# A nanobody against (R)-specific enoyl-CoA hydratase

The target was (R)-specific enoyl-CoA hydratase, and the starting binder was a 117-residue nanobody that the prediction could not place on it with confidence. All structures and binding effects here are computational estimates and would have to be confirmed by experiment.

Target sequence: MSAQSLEVGQKARLSKRFGAAEVAAFAALSEDFNPLHLDPAFAATTAFERPIVHGMLLASLFSGLLGQQLPGKGSIYLGQSLSFKLPVFVGDEVTAEVEVTALREDKPIATLTTRIFTQGGALAVTGEAVVKLP

Starting nanobody: QVQLVESGGGLVQSGDSLRLSCTASGRTSRIYQMGWYRQAPGKRRELVADISIDGSTDYADSVKGRFTISRDNTKDTVYLQMNSLKPEDTAVYYCNAAAKGRSDPYWGKGTQVTVSS

In silico complex, binder last:
């Protein structure tokens, strides 16, 4: 199989559901036990009214996409910006997408737009990744 | 329940401008975010622009510098100012609104924008 060069506009996607078990595991790993993510009674008192997935757990899907699909294995994550636009509720399926937006000619470095869409297709997370190519 | 009505679509020439509006009615106090998406024939629906309740905005790369999203003082209407239109902007433009406690946003029925060369 020949290696394929990256092209601007190339995309990859990943869909995943984050239920209560996944959120609890991330809380343990991250030390983020904010009841907004874990306690339905607490969440009911907030503007969200239901528990929401940690923004950083959602963003973790970009690491999976970049490391497994585009650019893929051997990629080194150099930087990431994030903006959290909408909540994602515990139990919902999201779709993460990365898109190559720039390739440097002088170094093996790519810039990608990174986005998460809610179950209903609205933008929940947006940002930009910089990676070193394998 | 929230209903969204888009208006302002039409047929224009390349280089022209259009202004789309979307008005929300019903239980609008529950809305966090409104946005514009578009779908060209044979393509996926894609983000154009959104505006959060705090006024922050996001734009697709293909429209940055040409399109501007804004919201009126009543908070129930959002606008999309589309300048320097190109044939590749031809699509049905959909308004959406994300609301408290809902997994699925509300969607409008869409308004057609056609840009001829």

Residues are numbered sequentially along each chain, not by an antibody scheme. Each step made substitutions in the incumbent, the best nanobody so far, and was compared with it.

## CDR2 and CDR3

Step 1, D50Q/R102G/D104T, came out behind in the prediction. It removed three charges across CDR2 and CDR3, but neither design had a reliable pose, so no contact explained the difference.

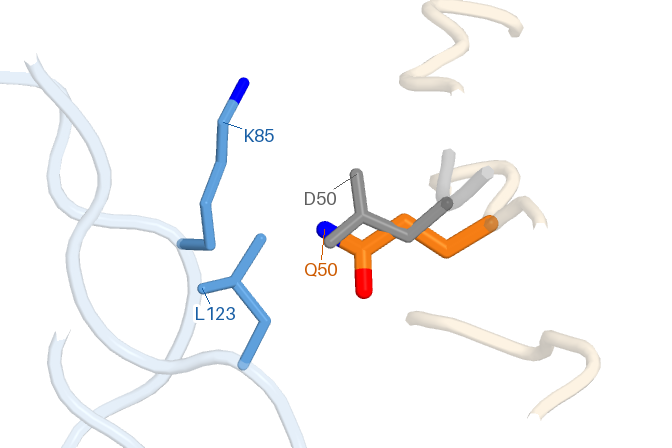
D50Q near target K85 and L123, with the old side chain gray, the new one orange and target residues blue. Dashes in these pictures mark polar contacts in a single prediction; the description keeps to bonds found in a majority of the models.

K100T, in step 2, was expected to hurt. A long, positive CDR3 side chain became short and neutral, and the placement stayed too uncertain to interpret.

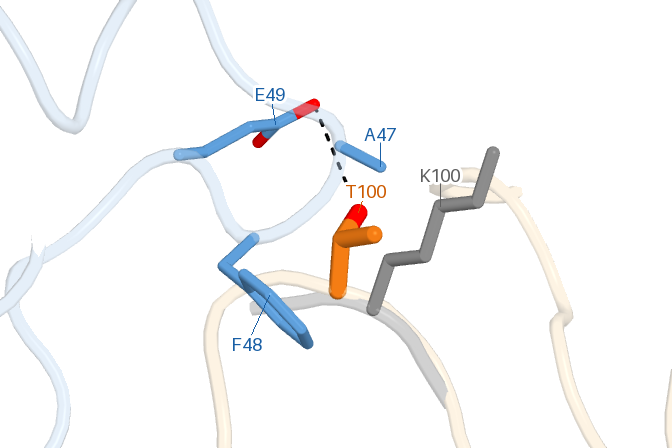
K100T with target A47, F48 and E49.

Step 3 tried Y59Q/A98L/G101Y, which also fell behind in the prediction. Removing an aromatic ring from CDR2 while adding bulk to CDR3 left the nanobody without a settled pose.

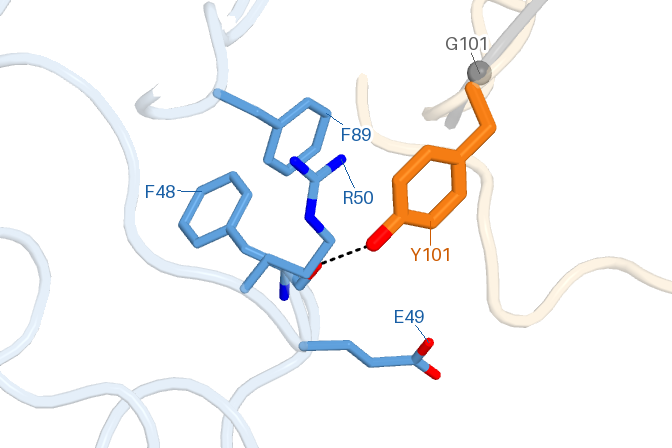
G101Y with target F48, E49, R50 and F89, the old binder laid onto the new pose.

Step 4, N96I, came out far ahead in the prediction and became the incumbent. The nanobody now had a confident pose, yet I96, at the base of CDR3, made no steady contact with the target. Any benefit was presumably indirect, perhaps through the way the loop sat.

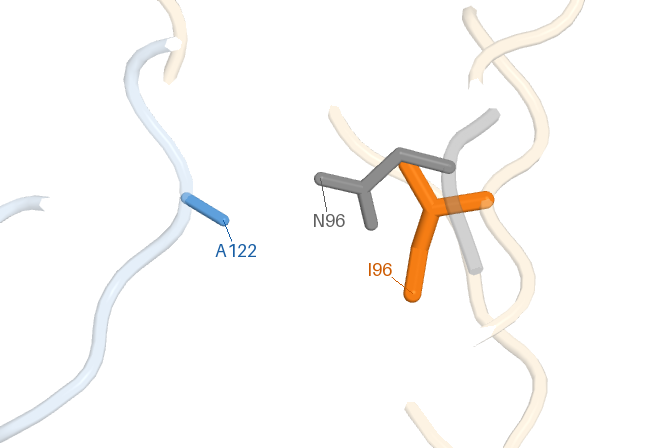
N96I with target A122.

## CDR3 and CDR1

In step 5, R102D was expected to hurt greatly. The binder's R102 had only grazed target F89, yet reversing its charge left no reliable pose. So light a contact did not explain the loss.

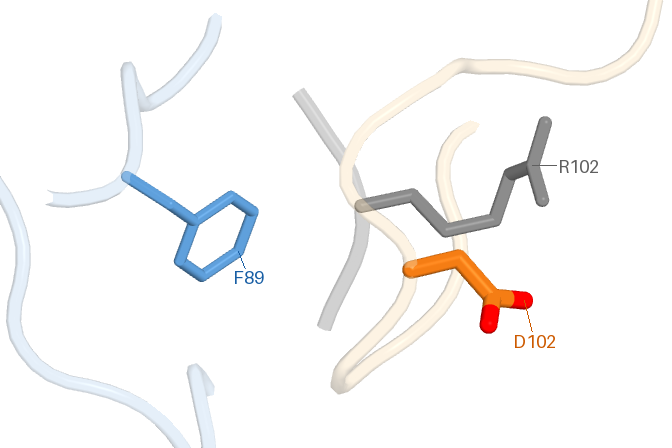
R102D with target F89.

R30K/R102W/S103L put step 6 far behind in the prediction, again without a dependable pose. In the incumbent, CDR1 residue R30 formed a salt bridge with target E49, while S103 hydrogen-bonded to target D92 and the backbone of F89. Leucine has no hydroxyl to make such bonds, a plausible cost, though the three substitutions could not be separated.

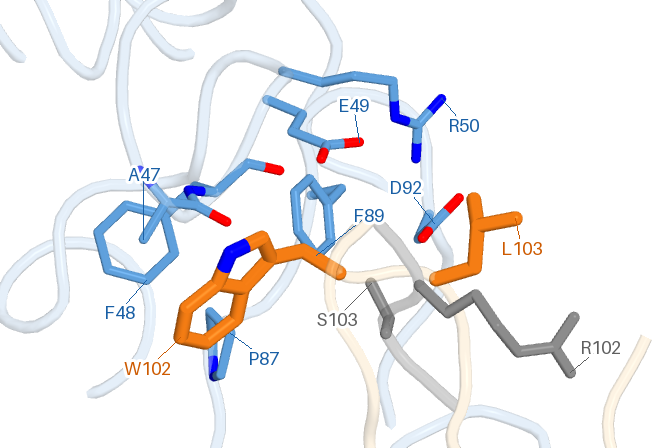
S103L and R102W with target A47 to R50, P87, F89 and D92, the variant laid onto the earlier design's pose.

Step 7, P105S, was expected to help and was carried forward. The CDR3 proline had packed against target A122, whereas the serine lay against G120, and the pose shifted. Binder Q33 gained packing on target L86 and a hydrogen bond to the L123 backbone, and binder Y37 moved onto target F117. Y37 gave up its contacts with target A122 and L123, and binder R44 lost a salt bridge with target E97. Releasing the proline's backbone constraint may have allowed this reseating.

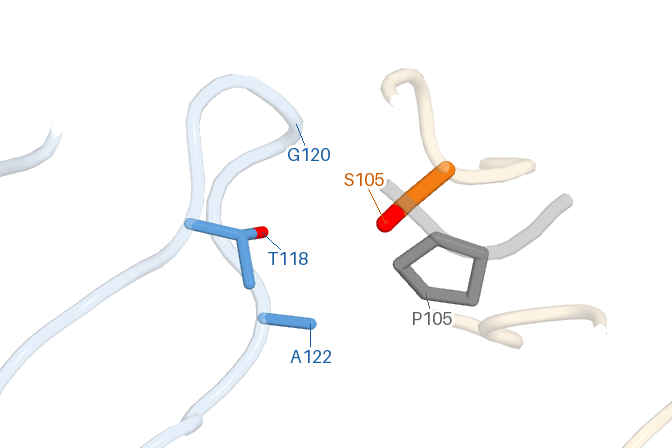
P105S with target T118, G120 and A122.

Y32L/Q33N/R102D came out ahead in the prediction at step 8, and all three entered the incumbent. In CDR1, L32 kept the tyrosine's packing on target L86 but no longer reached P87. The shorter N33 still packed on L86 and moved its hydrogen bond from the target backbone at L123 to that at K85. Binder G101 gained a backbone hydrogen bond to target R50, while D102, like the arginine before it, only brushed target R50 and F89. No single substitution could be credited, but the cost of R102D in step 5 evidently depended on context.

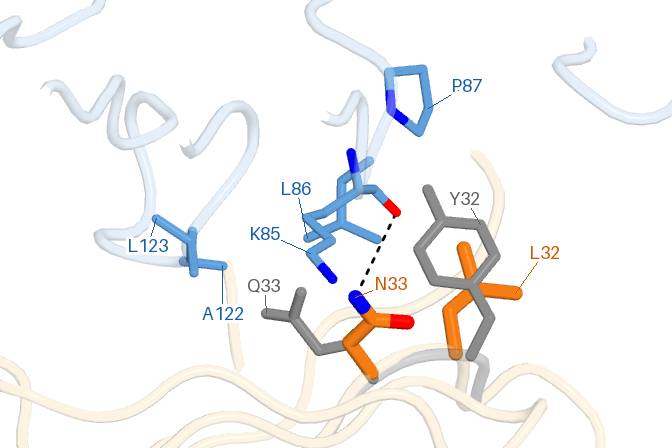
Q33N and Y32L with target K85, L86, P87, A122 and L123.

## CDR2 and the target loop around E49

At step 9, D58N was expected to hurt badly. In CDR2, D58 had formed a salt bridge with target R115, hydrogen-bonded to T126 and packed against L123 and T126. With asparagine the pose became uncertain. The two side chains are nearly the same size, so the missing negative charge was the likely cause.

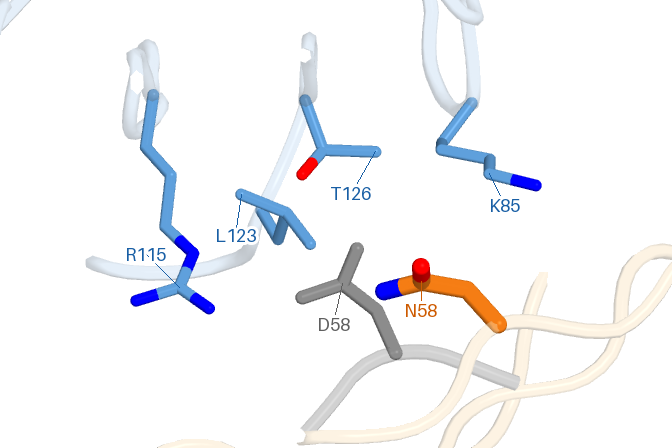
D58N with target K85, R115, L123 and T126.

Step 10, I53S, came out about level in the prediction, and the incumbent stayed. Neither side chain at this CDR2 position touched the target steadily, consistent with its indifference to the change.

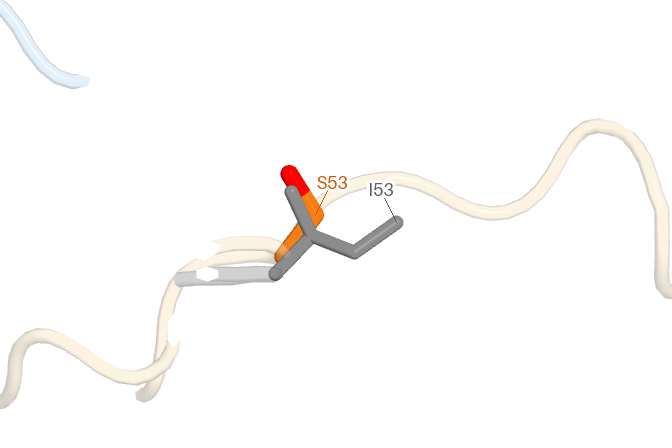
I53S, with no target residue close enough to be drawn.

G101Y, tested alone in step 11, fell behind in the prediction. The tyrosine packed on target A47, F48 and E49 and hydrogen-bonded to the A47 backbone. However, the glycine's backbone bond to target R50 disappeared, as did the salt bridge from binder R30 to target E49. The added packing apparently did not repay those polar contacts.

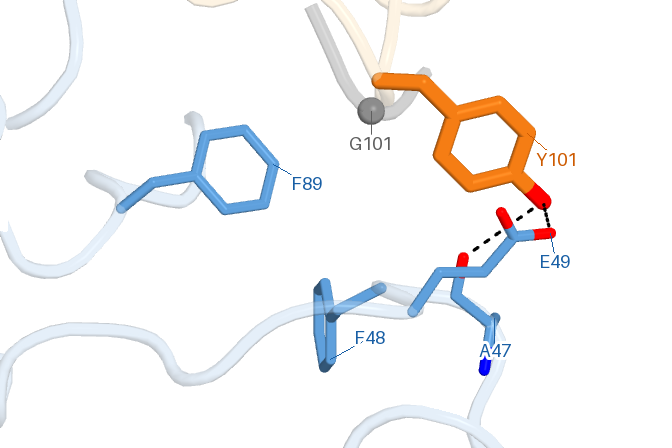
G101Y with target A47, F48, E49 and F89.

## The contacts around target R115 and L86

Step 12 combined D58E/Y59V/A98G and landed far behind in the prediction. E58 preserved the aspartate's contacts, but V59 lacked the backbone hydrogen bond that Y59 had made to target R115, and G98 scarcely reached target L86, where the alanine had packed. Binder N33 lost its bond to the target K85 backbone. Framework residue D61 traded packing on target T101 for a hydrogen bond to T113 and came close to the like-charged E99. The contacts cast more suspicion on positions 59 and 98 than on 58.

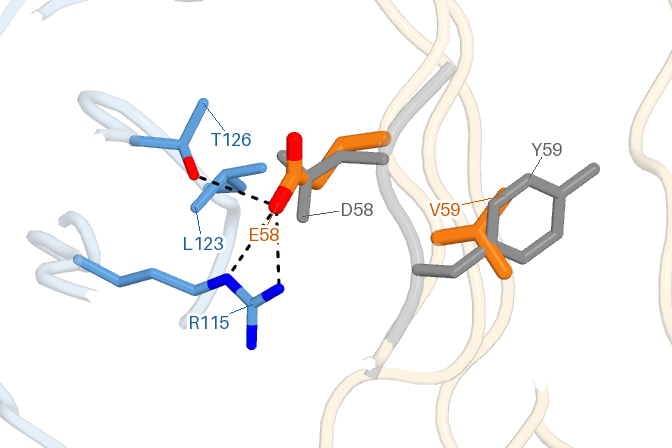
D58E and Y59V with target R115, L123 and T126.

D58E/I96N/D104E, in step 13, was expected to help and became the incumbent. E58 kept the salt bridge to target R115, the hydrogen bond to T126 and the packing on L123 and T126, and now also packed on R115. The longer E104 hydrogen-bonded to target Q119, which the aspartate had only skimmed. Binder I96 had by then come to pack on target A122, whereas the restored asparagine just brushed G120 and A122. The gain belonged to the set, but it showed that the isoleucine from step 4 was no longer required.

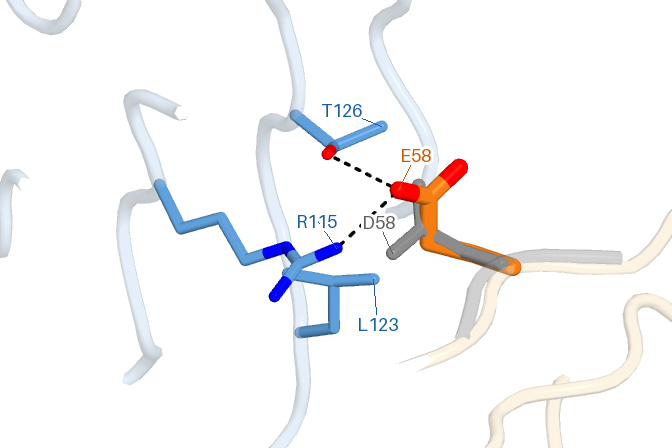
D58E with target R115, L123 and T126.

## CDR3 between the target loops

Step 14, S56R/N96Q/S103A, was expected to hurt severely. In CDR2, S56 had lain lightly against target K85, and arginine put a positive charge beside that lysine. Q96 packed on target A122. A103 packed on target F89 but lacked the serine's hydrogen bonds to R50 and D92 and its backbone bond to G120. Binder R45 gained a bond to the target G120 backbone, but binder D61 approached target E99, and CDR1 lost its salt bridge to E49 and its packing on L86. Both repulsion and lost bonds may have contributed.

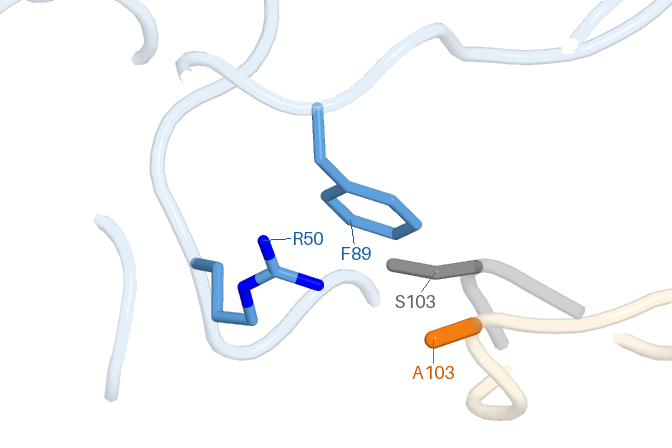
S103A with target R50 and F89, the old binder laid onto the new pose.

With S105L, step 15 came out far behind in the prediction. The serine had fitted against target G120, and leucine left no trustworthy pose. Given that serine had also outdone proline, this spot seemed to suit a small, polar residue.

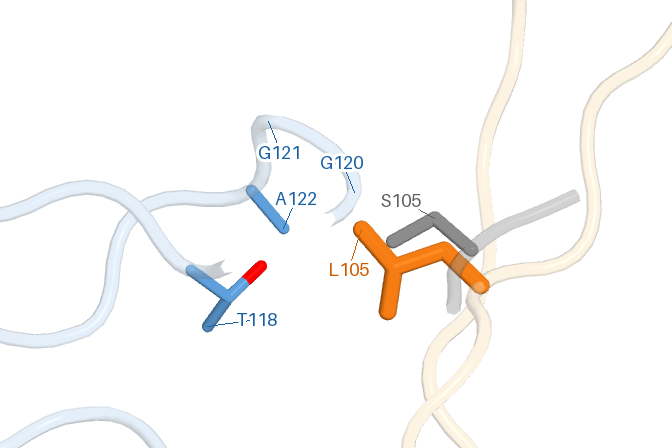
S105L with target T118, G120, G121 and A122.

Step 16 isolated S103A, which was expected to hurt greatly even alone. Alanine made only glancing contact with target R50, F89, D92 and G120, and the serine's hydrogen bonds were gone. Binder G101 and E104 also lost their bonds to target R50 and Q119, although S105 gained one to the G120 backbone. The hydroxyl probably both gripped the target and held neighboring CDR3 residues in position.

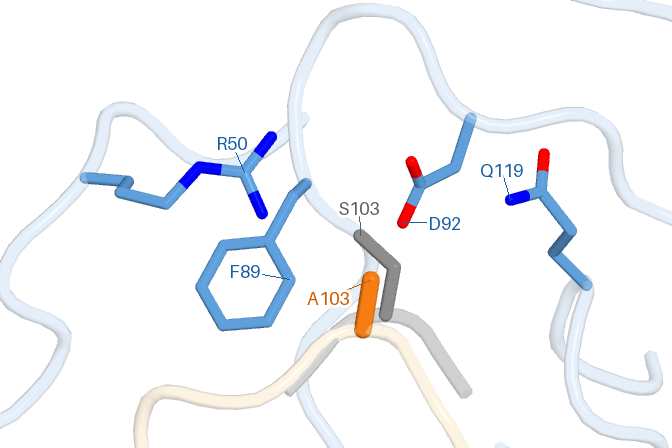
S103A with target R50, F89, D92 and Q119.

In step 17, A98E/G101A/S103Q fell far behind in the prediction. No reliable pose remained. The set put a charge where the binder had packed on target L86 and enlarged two small residues that had bonded to target R50. Any of these could have been responsible.

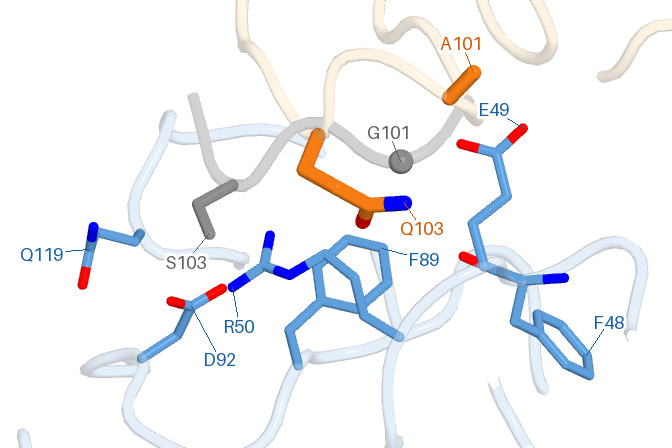
S103Q and G101A with target F48, E49, R50, F89, D92 and Q119, the variant laid onto the earlier design's pose.

K100H, in step 18, was expected to hurt substantially. The lysine had packed along target A47 and E49, whereas histidine only hydrogen-bonded to the A47 backbone. Binder G101 lost its bond to target R50, and binder S105 exchanged packing on target G120 for a bond to its backbone. Since threonine had also fallen behind here, lysine's reach, and perhaps its charge near E49, appeared to matter.

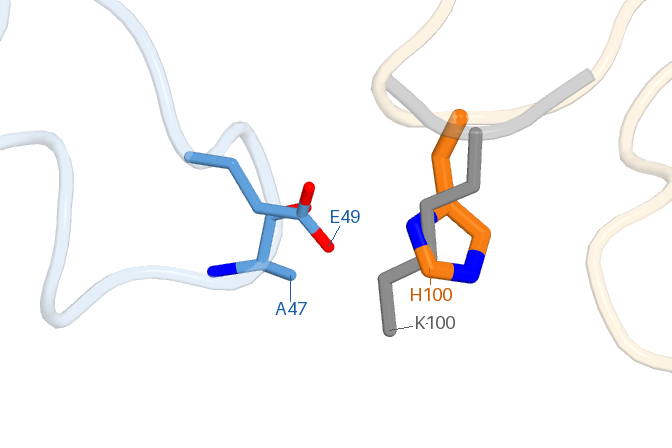
K100H with target A47 and E49.

## What the target favored

The best design was the incumbent from step 13. It differed from the start by Y32L/Q33N/D58E/R102D/D104E/P105S, had a confidently modelled interface and came out far ahead of the start in the prediction.

Final nanobody: QVQLVESGGGLVQSGDSLRLSCTASGRTSRILNMGWYRQAPGKRRELVADISIDGSTEYADSVKGRFTISRDNTKDTVYLQMNSLKPEDTAVYYCNAAAKGDSESYWGKGTQVTVSS

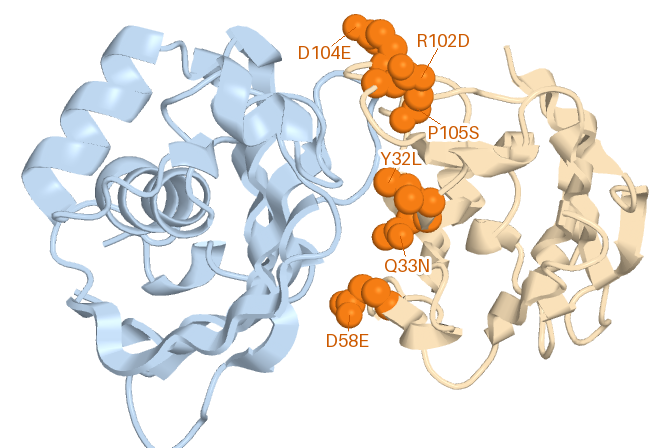
The whole final complex, with the target pale blue, the binder pale orange and side chains that differ from the start as orange spheres.

The predictions favored an acidic side chain at binder position 58, facing target R115 and T126. In CDR3 they favored lysine at 100 along target A47 and E49, glycine at 101 beside R50, serine at 103 bonding to R50 and D92, and serine at 105 against G120. Single substitutions supported each of these choices.

Other features rested on modelled contacts and combined substitutions. Binder L32, N33 and A98 covered target L86, and binder R30 paired with target E49. Binder Y59 bonded through its backbone to target R115, and binder E104 reached target Q119. The framework also took part, with Y37 and L47 on target F117, W107 on target G121 and E46 paired with target K11.

The predictions argued against neutralizing binder position 58, removing the hydroxyl at 103, replacing the lysine at 100 with shorter residues or adding bulk at 101 or 105, and more tentatively against a positive charge near target K85. Overall, they favored small CDR3 residues that preserved the hydrogen bonds to the target over larger ones that offered extra packing.